# Changes to a minibinder against a redoxin domain-containing protein

The target was a redoxin domain-containing protein from Ignavibacteriota.

Target sequence: MKYILFFLLLIPFVLTAQQKIQTVNFAQLEREWTAAGDSMVIVSFWATWCKPCVEELPEFEKLNAWLAGKKAKVLLVSLDFPKELKTTLIPFVKRKKIKSKVVLLDGGNPNVWIDKVSTEWSGAIPATLLISPTKNFKDFKEKQCSFEEIKSIIHSLLE

Starting binder sequence: DPSSVLAFVYRPGGKKRLKELFDLHENGASDEEFIALFRKYLPDLSEEEIRRMFEEFKERYFDQ

Modelled complex:
Amino acid sequence: MKYILFFLLLIPFVLTAQQKIQTVNFAQLEREWTAAGDSMVIVSFWATWCKPCVEELPEFEKLNAWLAGKKAKVLLVSLDFPKELKTTLIPFVKRKKIKSKVVLLDGGNPNVWIDKVSTEWSGAIPATLLISPTKNFKDFKEKQCSFEEIKSIIHSLLE
Amino acid sequence: DPSSVLAFVYRPGGKKRLKELFDLHENGASDEEFIALFRKYLPDLSEEEIRRMFEEFKERYFDQ
């Protein structure tokens, strides 16, 4: 009896799965929103070397926390060099305690996929895609965004 | 960093610069034609920095 109760008290360590950053091609990236059902995806294109992108990351972390339990998610798409996944991107995400999902895009020729994200995109980062295909909603911003700005755009679409 | 291949690609006007680079590739351009294009866009970089940037760009986008 006592060792069963003691065993139960030792079991409930909350094991948080350490997020592994996957390297994805553009088709795999695109499935993040084409296969999301009625969920909205807020896609941030960023890199560790992009100072205005890094300054914006706290805004996406606020957004991710506000989206908890809602039909939406934040996806942080790194454009860092794929060979620097282990040396730069993983340590950066750990140090910044990023909780939003992160993927590393190895998309090949950017001329092929940049227009598929938005024909208005010049290629510059930071850039943000707000998308839900089933809601017929797509909005693209080639600038820094705030939590409050994105919330104001999407809140009515989530309820 | 202005000498980074990724910073060169993902700045304002990057899509147009990329189009020019990939058009050179599809037309079988020489390495020196690529280097001349990088030098045109990055006149403040040394010859060594330009060649390093070209080798990184080639490895990233062409030598897959």

All structures and binding outcomes described here were computed predictions, not measurements.

## 1. K15M

Binder Lys15, in helix 2, formed a salt bridge with target Asp115 and hydrogen bonds to the target backbone at Trp121 and Ser122. With K15M, predicted affinity fell below that of the parent sequence (the best design so far), which was kept. The mutant could not be placed reliably, perhaps because this arrangement relied on the charged amine that methionine lacks.

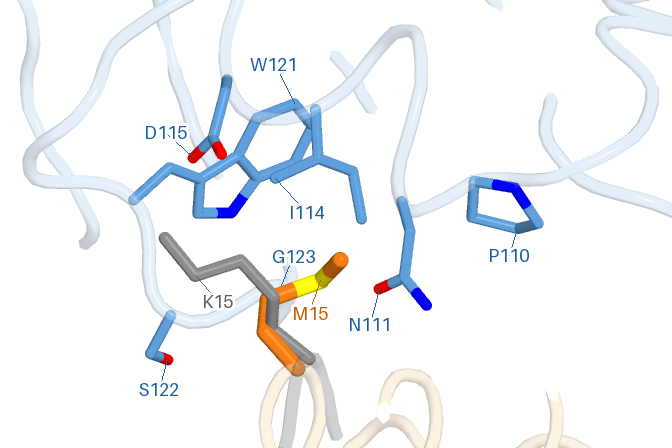
K15M overlaid on the parent's pose near target Asp115, Trp121 and Ser122, with the old side chain gray, the new one orange and target residues blue. Each close-up shows one of several predicted models, with close polar atoms joined by dashes; some don't hold up in repeat predictions, and the text doesn't count them.

## 2. R60W

Binder Arg60, in helix 4, lay against target Phe81 and Pro82. Following R60W, the binder was expected to bind more tightly, and the mutant became the parent sequence. Trp60 touched target Phe81 and Pro110, while binder Leu18, Glu56 and Tyr61 gained contacts with target Asn111, Phe81 and Asn109, respectively. The broad indole ring probably suited the nonpolar surface offered by phenylalanine and proline.

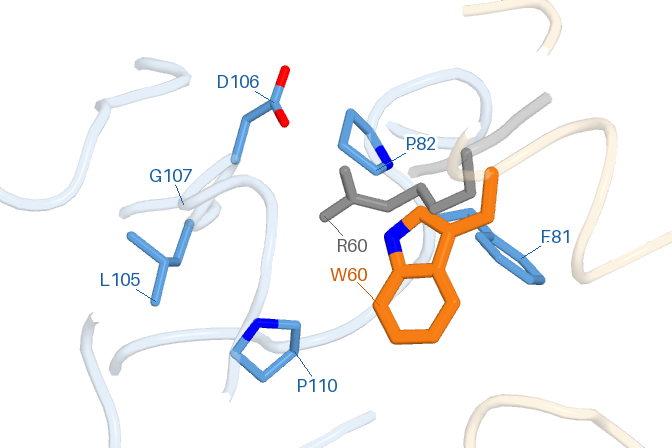
R60W beside target Phe81, Pro82 and Pro110.

## 3. L6S and E56D

Binder Leu6, in helix 1, rested on target Trp49, Asp80 and Phe81, and binder Glu56, in helix 4, on Phe81. The computed outcome of L6S and E56D was an improvement, and both were carried forward.

Ser6 kept leucine's neighbors and added hydrogen bonds to target Trp49 and the Leu79 backbone. Asp56 gained a salt bridge with target Lys83. Binder Lys15 exchanged its bonds to target Trp121 and Ser122 for a backbone hydrogen bond to Asn111. Either change could have supplied the gain.

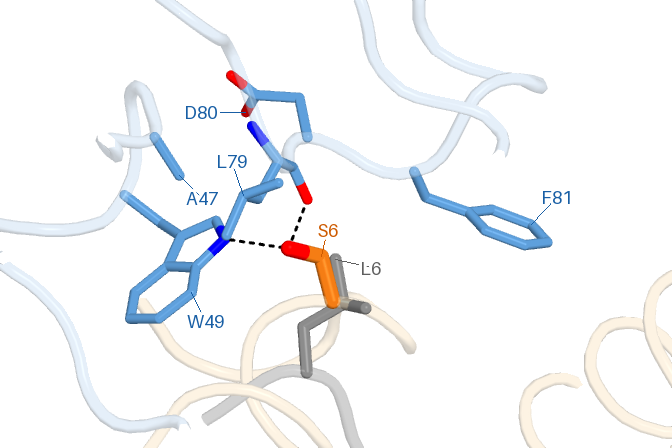
L6S among target Trp49, Leu79, Asp80 and Phe81.

## 4. S6V and D56E

S6V replaced the binder serine bonded to target Trp49 and Leu79, and D56E lengthened the acid paired with target Lys83. Against the target, this mutant was a large predicted regression from the parent sequence and was discarded. No dependable complex emerged. Earlier designs had tolerated Glu56, so suspicion fell on valine, which is branched near the backbone and has no hydroxyl.

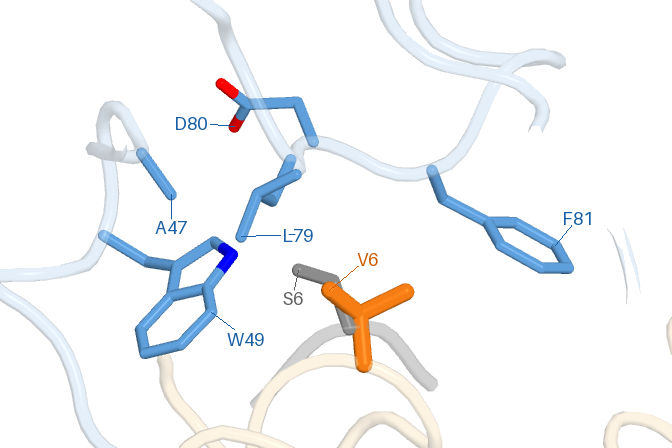
S6V beside target Trp49, Leu79 and Phe81.

## 5. Y10K

Binder Tyr10, in helix 1, contacted target Trp49, Leu79, Pro110, Trp113 and Ile125, and its backbone hydrogen-bonded to that of Ile125. With Y10K, predicted affinity fell sharply, and tyrosine was retained. The binding position became uncertain. Lysine presumably filled this hydrophobic site poorly and brought in a charge that was costly to bury.

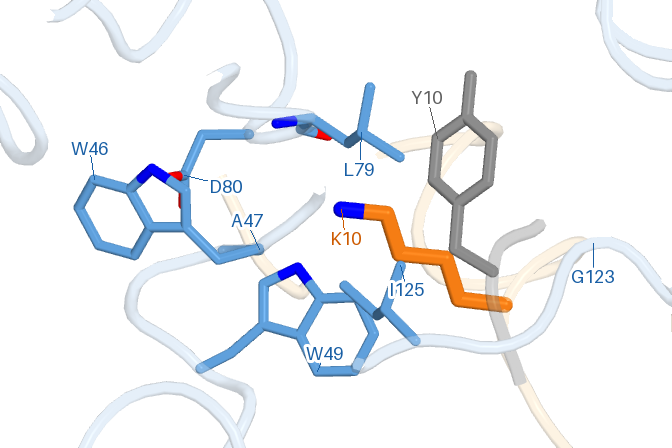
Y10K overlaid on the parent's pose near target Trp49, Leu79 and Ile125.

## 6. Y10E and R11K

Y10E put an acid at the same site, while R11K replaced a binder loop arginine lying on target Trp49. Following these changes, the binder was expected to bind far less tightly, and neither was kept. Again no reliable complex formed. The result suggested that neither charge could replace the ring at position 10, although R11K may have contributed.

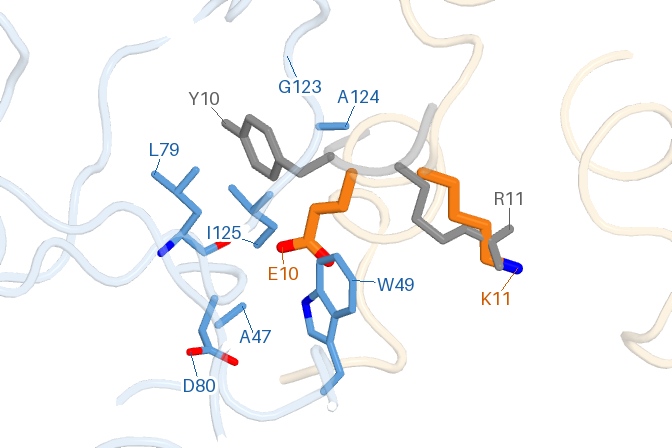
Y10E and R11K overlaid on the parent's pose near target Trp49, Ala124 and Ile125.

## 7. S6E and E59K

Binder Ser6 hydrogen-bonded to target Trp49 and Leu79, whereas binder Glu59, in helix 4, only grazed target Lys83. The modelled outcome of S6E and E59K was a large loss, so the parent sequence stood.

Glu6 still touched target Trp49 and Phe81, but lacked serine's hydrogen bonds and lay near the like charge of target Glu84. Lys59 made no lasting contact. Both changes plausibly introduced repulsion, the latter with target Lys83.

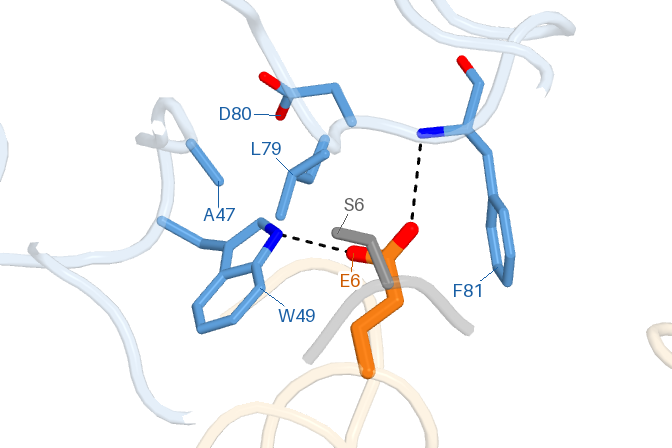
S6E among target Trp49, Asp80 and Phe81.

## 8. S3N, K15M and W60K

Binder Ser3, in the opening loop, had no persistent partner. Binder Lys15 touched target Asn111 and Ser122 and paired with Asp115. Binder Trp60 lay along target Phe81, Pro82 and Lys83 and hydrogen-bonded to Asp106. The mutant combining S3N, K15M and W60K was a predicted improvement and became the parent sequence.

Asn3 remained free. Met15 settled on target Pro110, Asn111 and Ile114, while Lys60 touched Phe81 and formed a salt bridge with Asp106. K15M alone had been unfavorable earlier. It may have been easier to accept once Lys15 had lost its bonds to Trp121 and Ser122, or the other changes may have outweighed its cost.

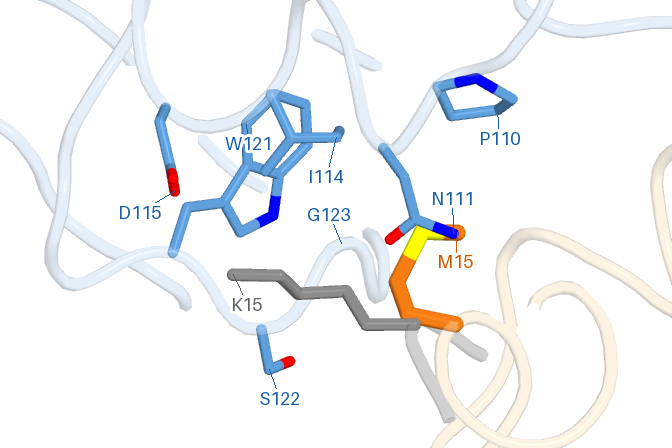
K15M beside target Pro110, Asn111 and Ile114.

## 9. L18T and K19R

In helix 2, binder Leu18 rested on target Pro110, and binder Lys19 brushed target Asn111. With L18T and K19R, predicted affinity rose, and both entered the parent sequence.

Thr18 scarcely reached target Pro110, but binder Val9 and Phe22 now lay against it. Arg19 hydrogen-bonded to target Asn111. Arginine's reach and the repacking around the proline were both plausible causes.

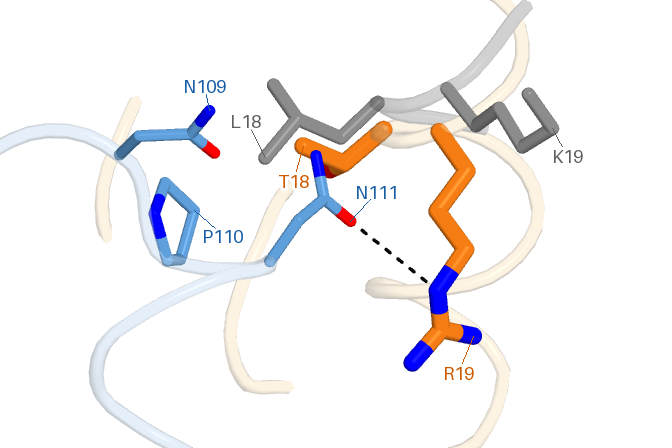
L18T and K19R near target Asn109, Pro110 and Asn111.

## 10. D1K, M15H and K60N

Binder Asp1 sat near the like-charged target Glu84. Binder Met15 covered target Pro110, Asn111 and Ile114, and binder Lys60 paired with target Asp106. Following D1K, M15H and K60N, the binder was expected to bind much more weakly, and the mutant was dropped.

Lys1 only skimmed target Trp49, and His15 only skimmed Ser122. Asn60 kept target Phe81 but lost the salt bridge. These losses at positions 15 and 60 probably outweighed any relief of repulsion.

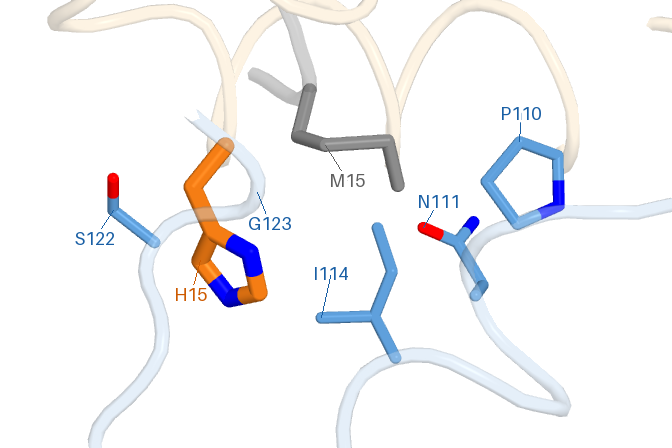
M15H near target Pro110, Ile114 and Ser122.

## 11. F22S

Binder Phe22, in helix 2, lay against target Asn109 and Pro110. The computed outcome of F22S was a large loss, and phenylalanine stayed. Ser22 made only glancing contact with target Asn111. Binder Tyr10 and Tyr61 picked up target Pro110 and Asn109, respectively, but apparently could not replace the ring, which may also have supported the binder's fold.

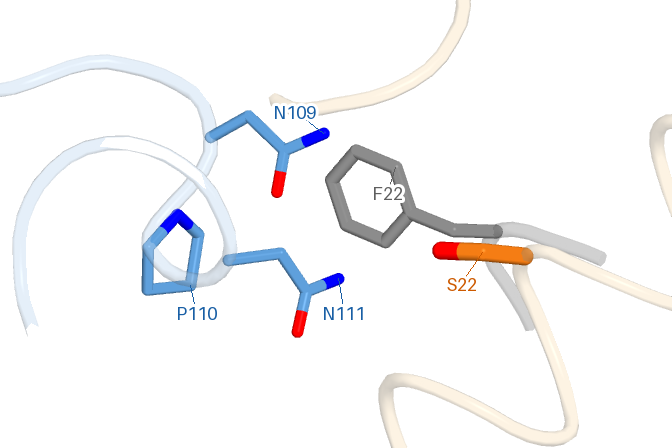
F22S near target Asn109, Pro110 and Asn111.

## 12. S6K

Binder Ser6 touched target Asp80 and Phe81 while hydrogen-bonding to Trp49 and Leu79. S6K gave a large predicted regression from the parent sequence and was rejected. The mutant had no well-defined position on the target. Despite the nearby acids, a long charged chain seemed unsuited to a site that had accepted leucine and offered hydrogen bonds to serine.

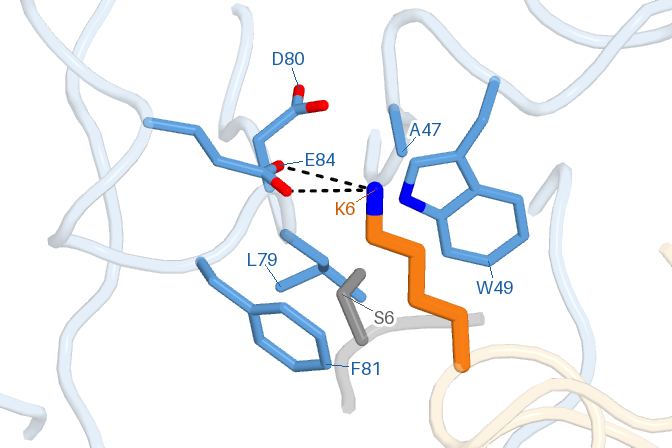
S6K among target Trp49, Asp80, Phe81 and Glu84.

## 13. D1S and Y61H

Binder Asp1 lay near target Glu84, and binder Tyr61, in helix 4, rested on target Gly108 and Pro110. With D1S and Y61H, predicted affinity fell steeply, and neither was adopted. The complex could not be modelled with confidence. Removing a repulsion seemed unlikely to hurt, making the smaller, more polar histidine ring the likelier cause.

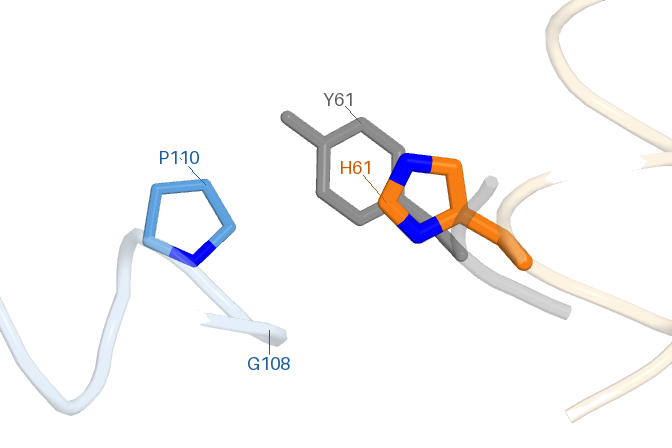
Y61H overlaid on the parent's pose beside target Gly108 and Pro110.

## 14. M15F and D56Y

Binder Met15 contacted target Pro110, Asn111 and Ile114, while binder Asp56 touched target Phe81 and paired with Lys83. Following M15F and D56Y, the binder was expected to bind far less tightly, leaving the parent sequence in place.

Phe15 retained only target Asn111, and Tyr56 only Phe81. Binder Pro2 and Asn3 gained contacts as Ser6 lost target Phe81. The rigid rings may have shifted the fit, besides costing the salt bridge.

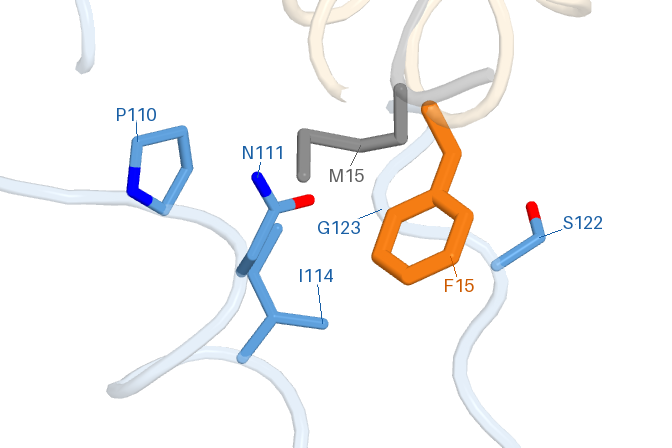
M15F near target Pro110, Asn111 and Ile114.

## 15. K60R

Binder Lys60 touched target Phe81 and paired with Asp106. The predicted outcome of K60R was essentially no change, and lysine was kept. Arg60 preserved both interactions and also reached target Pro82. Either long, basic side chain appeared able to lie along the ring and meet the acid.

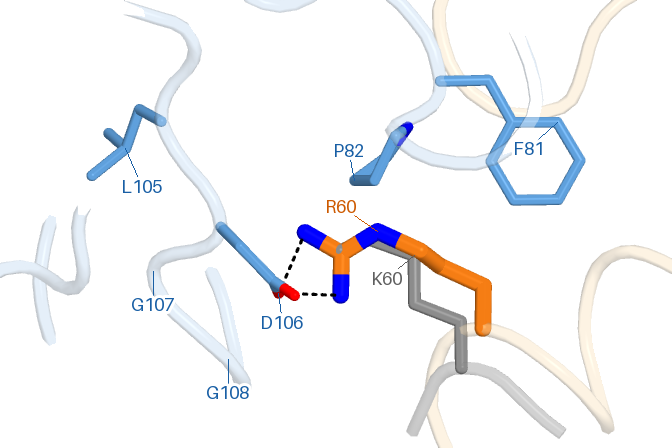
K60R beside target Phe81, Pro82 and Asp106.

## 16. S4K, P12V and K60Q

Binder Ser4 lightly touched target Trp49, Phe81 and Glu84. Binder Pro12, in a loop, rested on target Ala124, and binder Lys60 paired with target Asp106. Together, S4K, P12V and K60Q were a large predicted regression and were set aside. No trustworthy arrangement was found. Glutamine could not form the salt bridge, and valine may have loosened the loop, but no single change could be blamed.

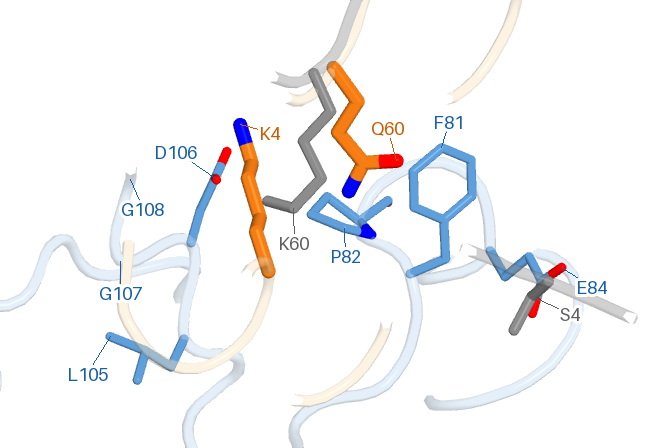
K60Q and S4K overlaid on the parent's pose near target Phe81, Glu84 and Asp106.

## 17. K60V and Y61I

Binder Lys60 spanned target Phe81 and Asp106, and binder Tyr61 covered target Gly108 and Pro110. With K60V and Y61I, predicted affinity fell greatly, and the parent sequence remained. Val60 kept only target Phe81, and Ile61 only Pro110. These shorter, branched side chains probably lacked the necessary reach and may have weakened helix 4.

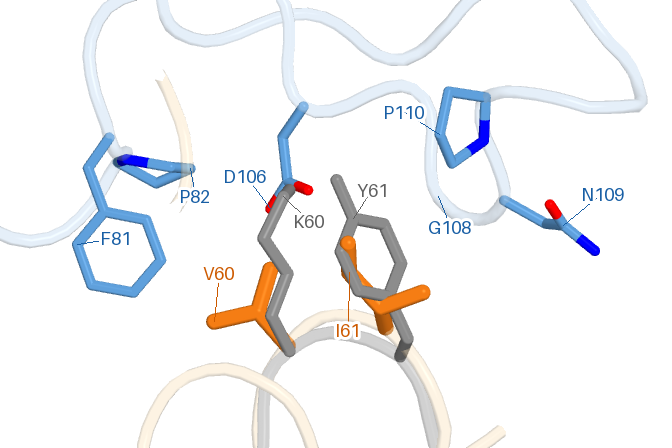
K60V and Y61I near target Phe81, Asp106, Gly108 and Pro110.

## 18. Y10N and M15Q

Binder Tyr10 sat among target Trp49, Leu79, Trp113 and Ile125, and binder Met15 against target Pro110, Asn111 and Ile114. Following Y10N and M15Q, the binder was expected to bind much less tightly, and both were discarded. The mutant could not be positioned reliably. Polar amides were probably poor substitutes on these largely nonpolar surfaces, though their separate effects were unknown.

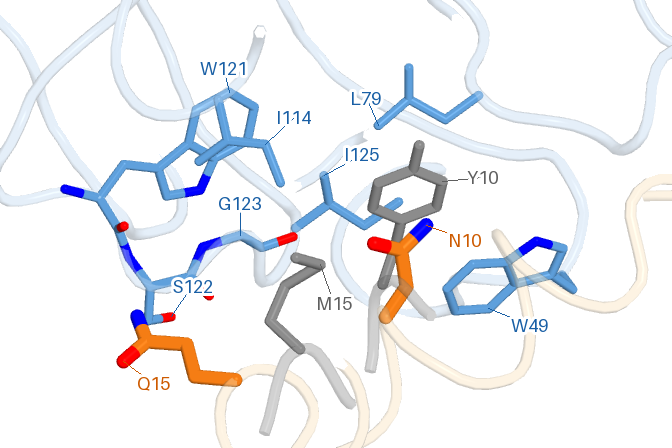
Y10N and M15Q overlaid on the parent's pose near target Trp49, Leu79, Ile114 and Ile125.

## What the predictions favored

The best design was mutant 9, which differed from the start by S3N, L6S, K15M, L18T, K19R, E56D and R60K. It was predicted to bind far better than the starting binder, through a confidently modelled interface.

Final binder sequence: DPNSVSAFVYRPGGMKRTRELFDLHENGASDEEFIALFRKYLPDLSEEEIRRMFEDFKEKYFDQ

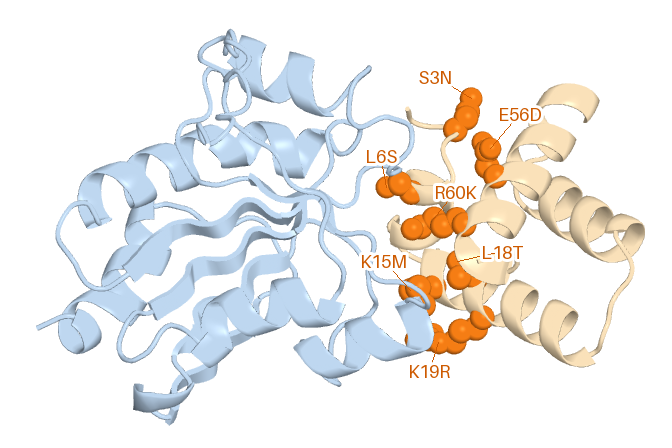
The final complex, with the target pale blue, the binder pale orange and side chains that differ from the start as orange spheres.

The predictions favored aromatic rings at binder positions 10, 22 and 61: Tyr10 among target Trp49, Leu79, Trp113 and Ile125, and Phe22 and Tyr61 along the target loop leading into Pro110. Single changes supported the first two, whereas Tyr61 was only replaced alongside other residues.

Serine suited binder position 6, where it hydrogen-bonded to target Trp49 and Leu79. Position 60 favored a long side chain against target Phe81, either tryptophan or a basic residue that also reached Asp106. The best design further placed flexible Met15 against target Ile114, Arg19 beside target Asn111, and the acids Asp56 and Glu59 opposite target Lys83, although their individual benefits were not established.

The predictions argued against charge at binder positions 6 and 10 and against shrinking the aromatic rings. With less certainty, because the changes came in combination, they also disfavored valine at position 6, rings or glutamine in place of Met15, loss of the acids facing target Lys83, and asparagine, glutamine or valine at position 60.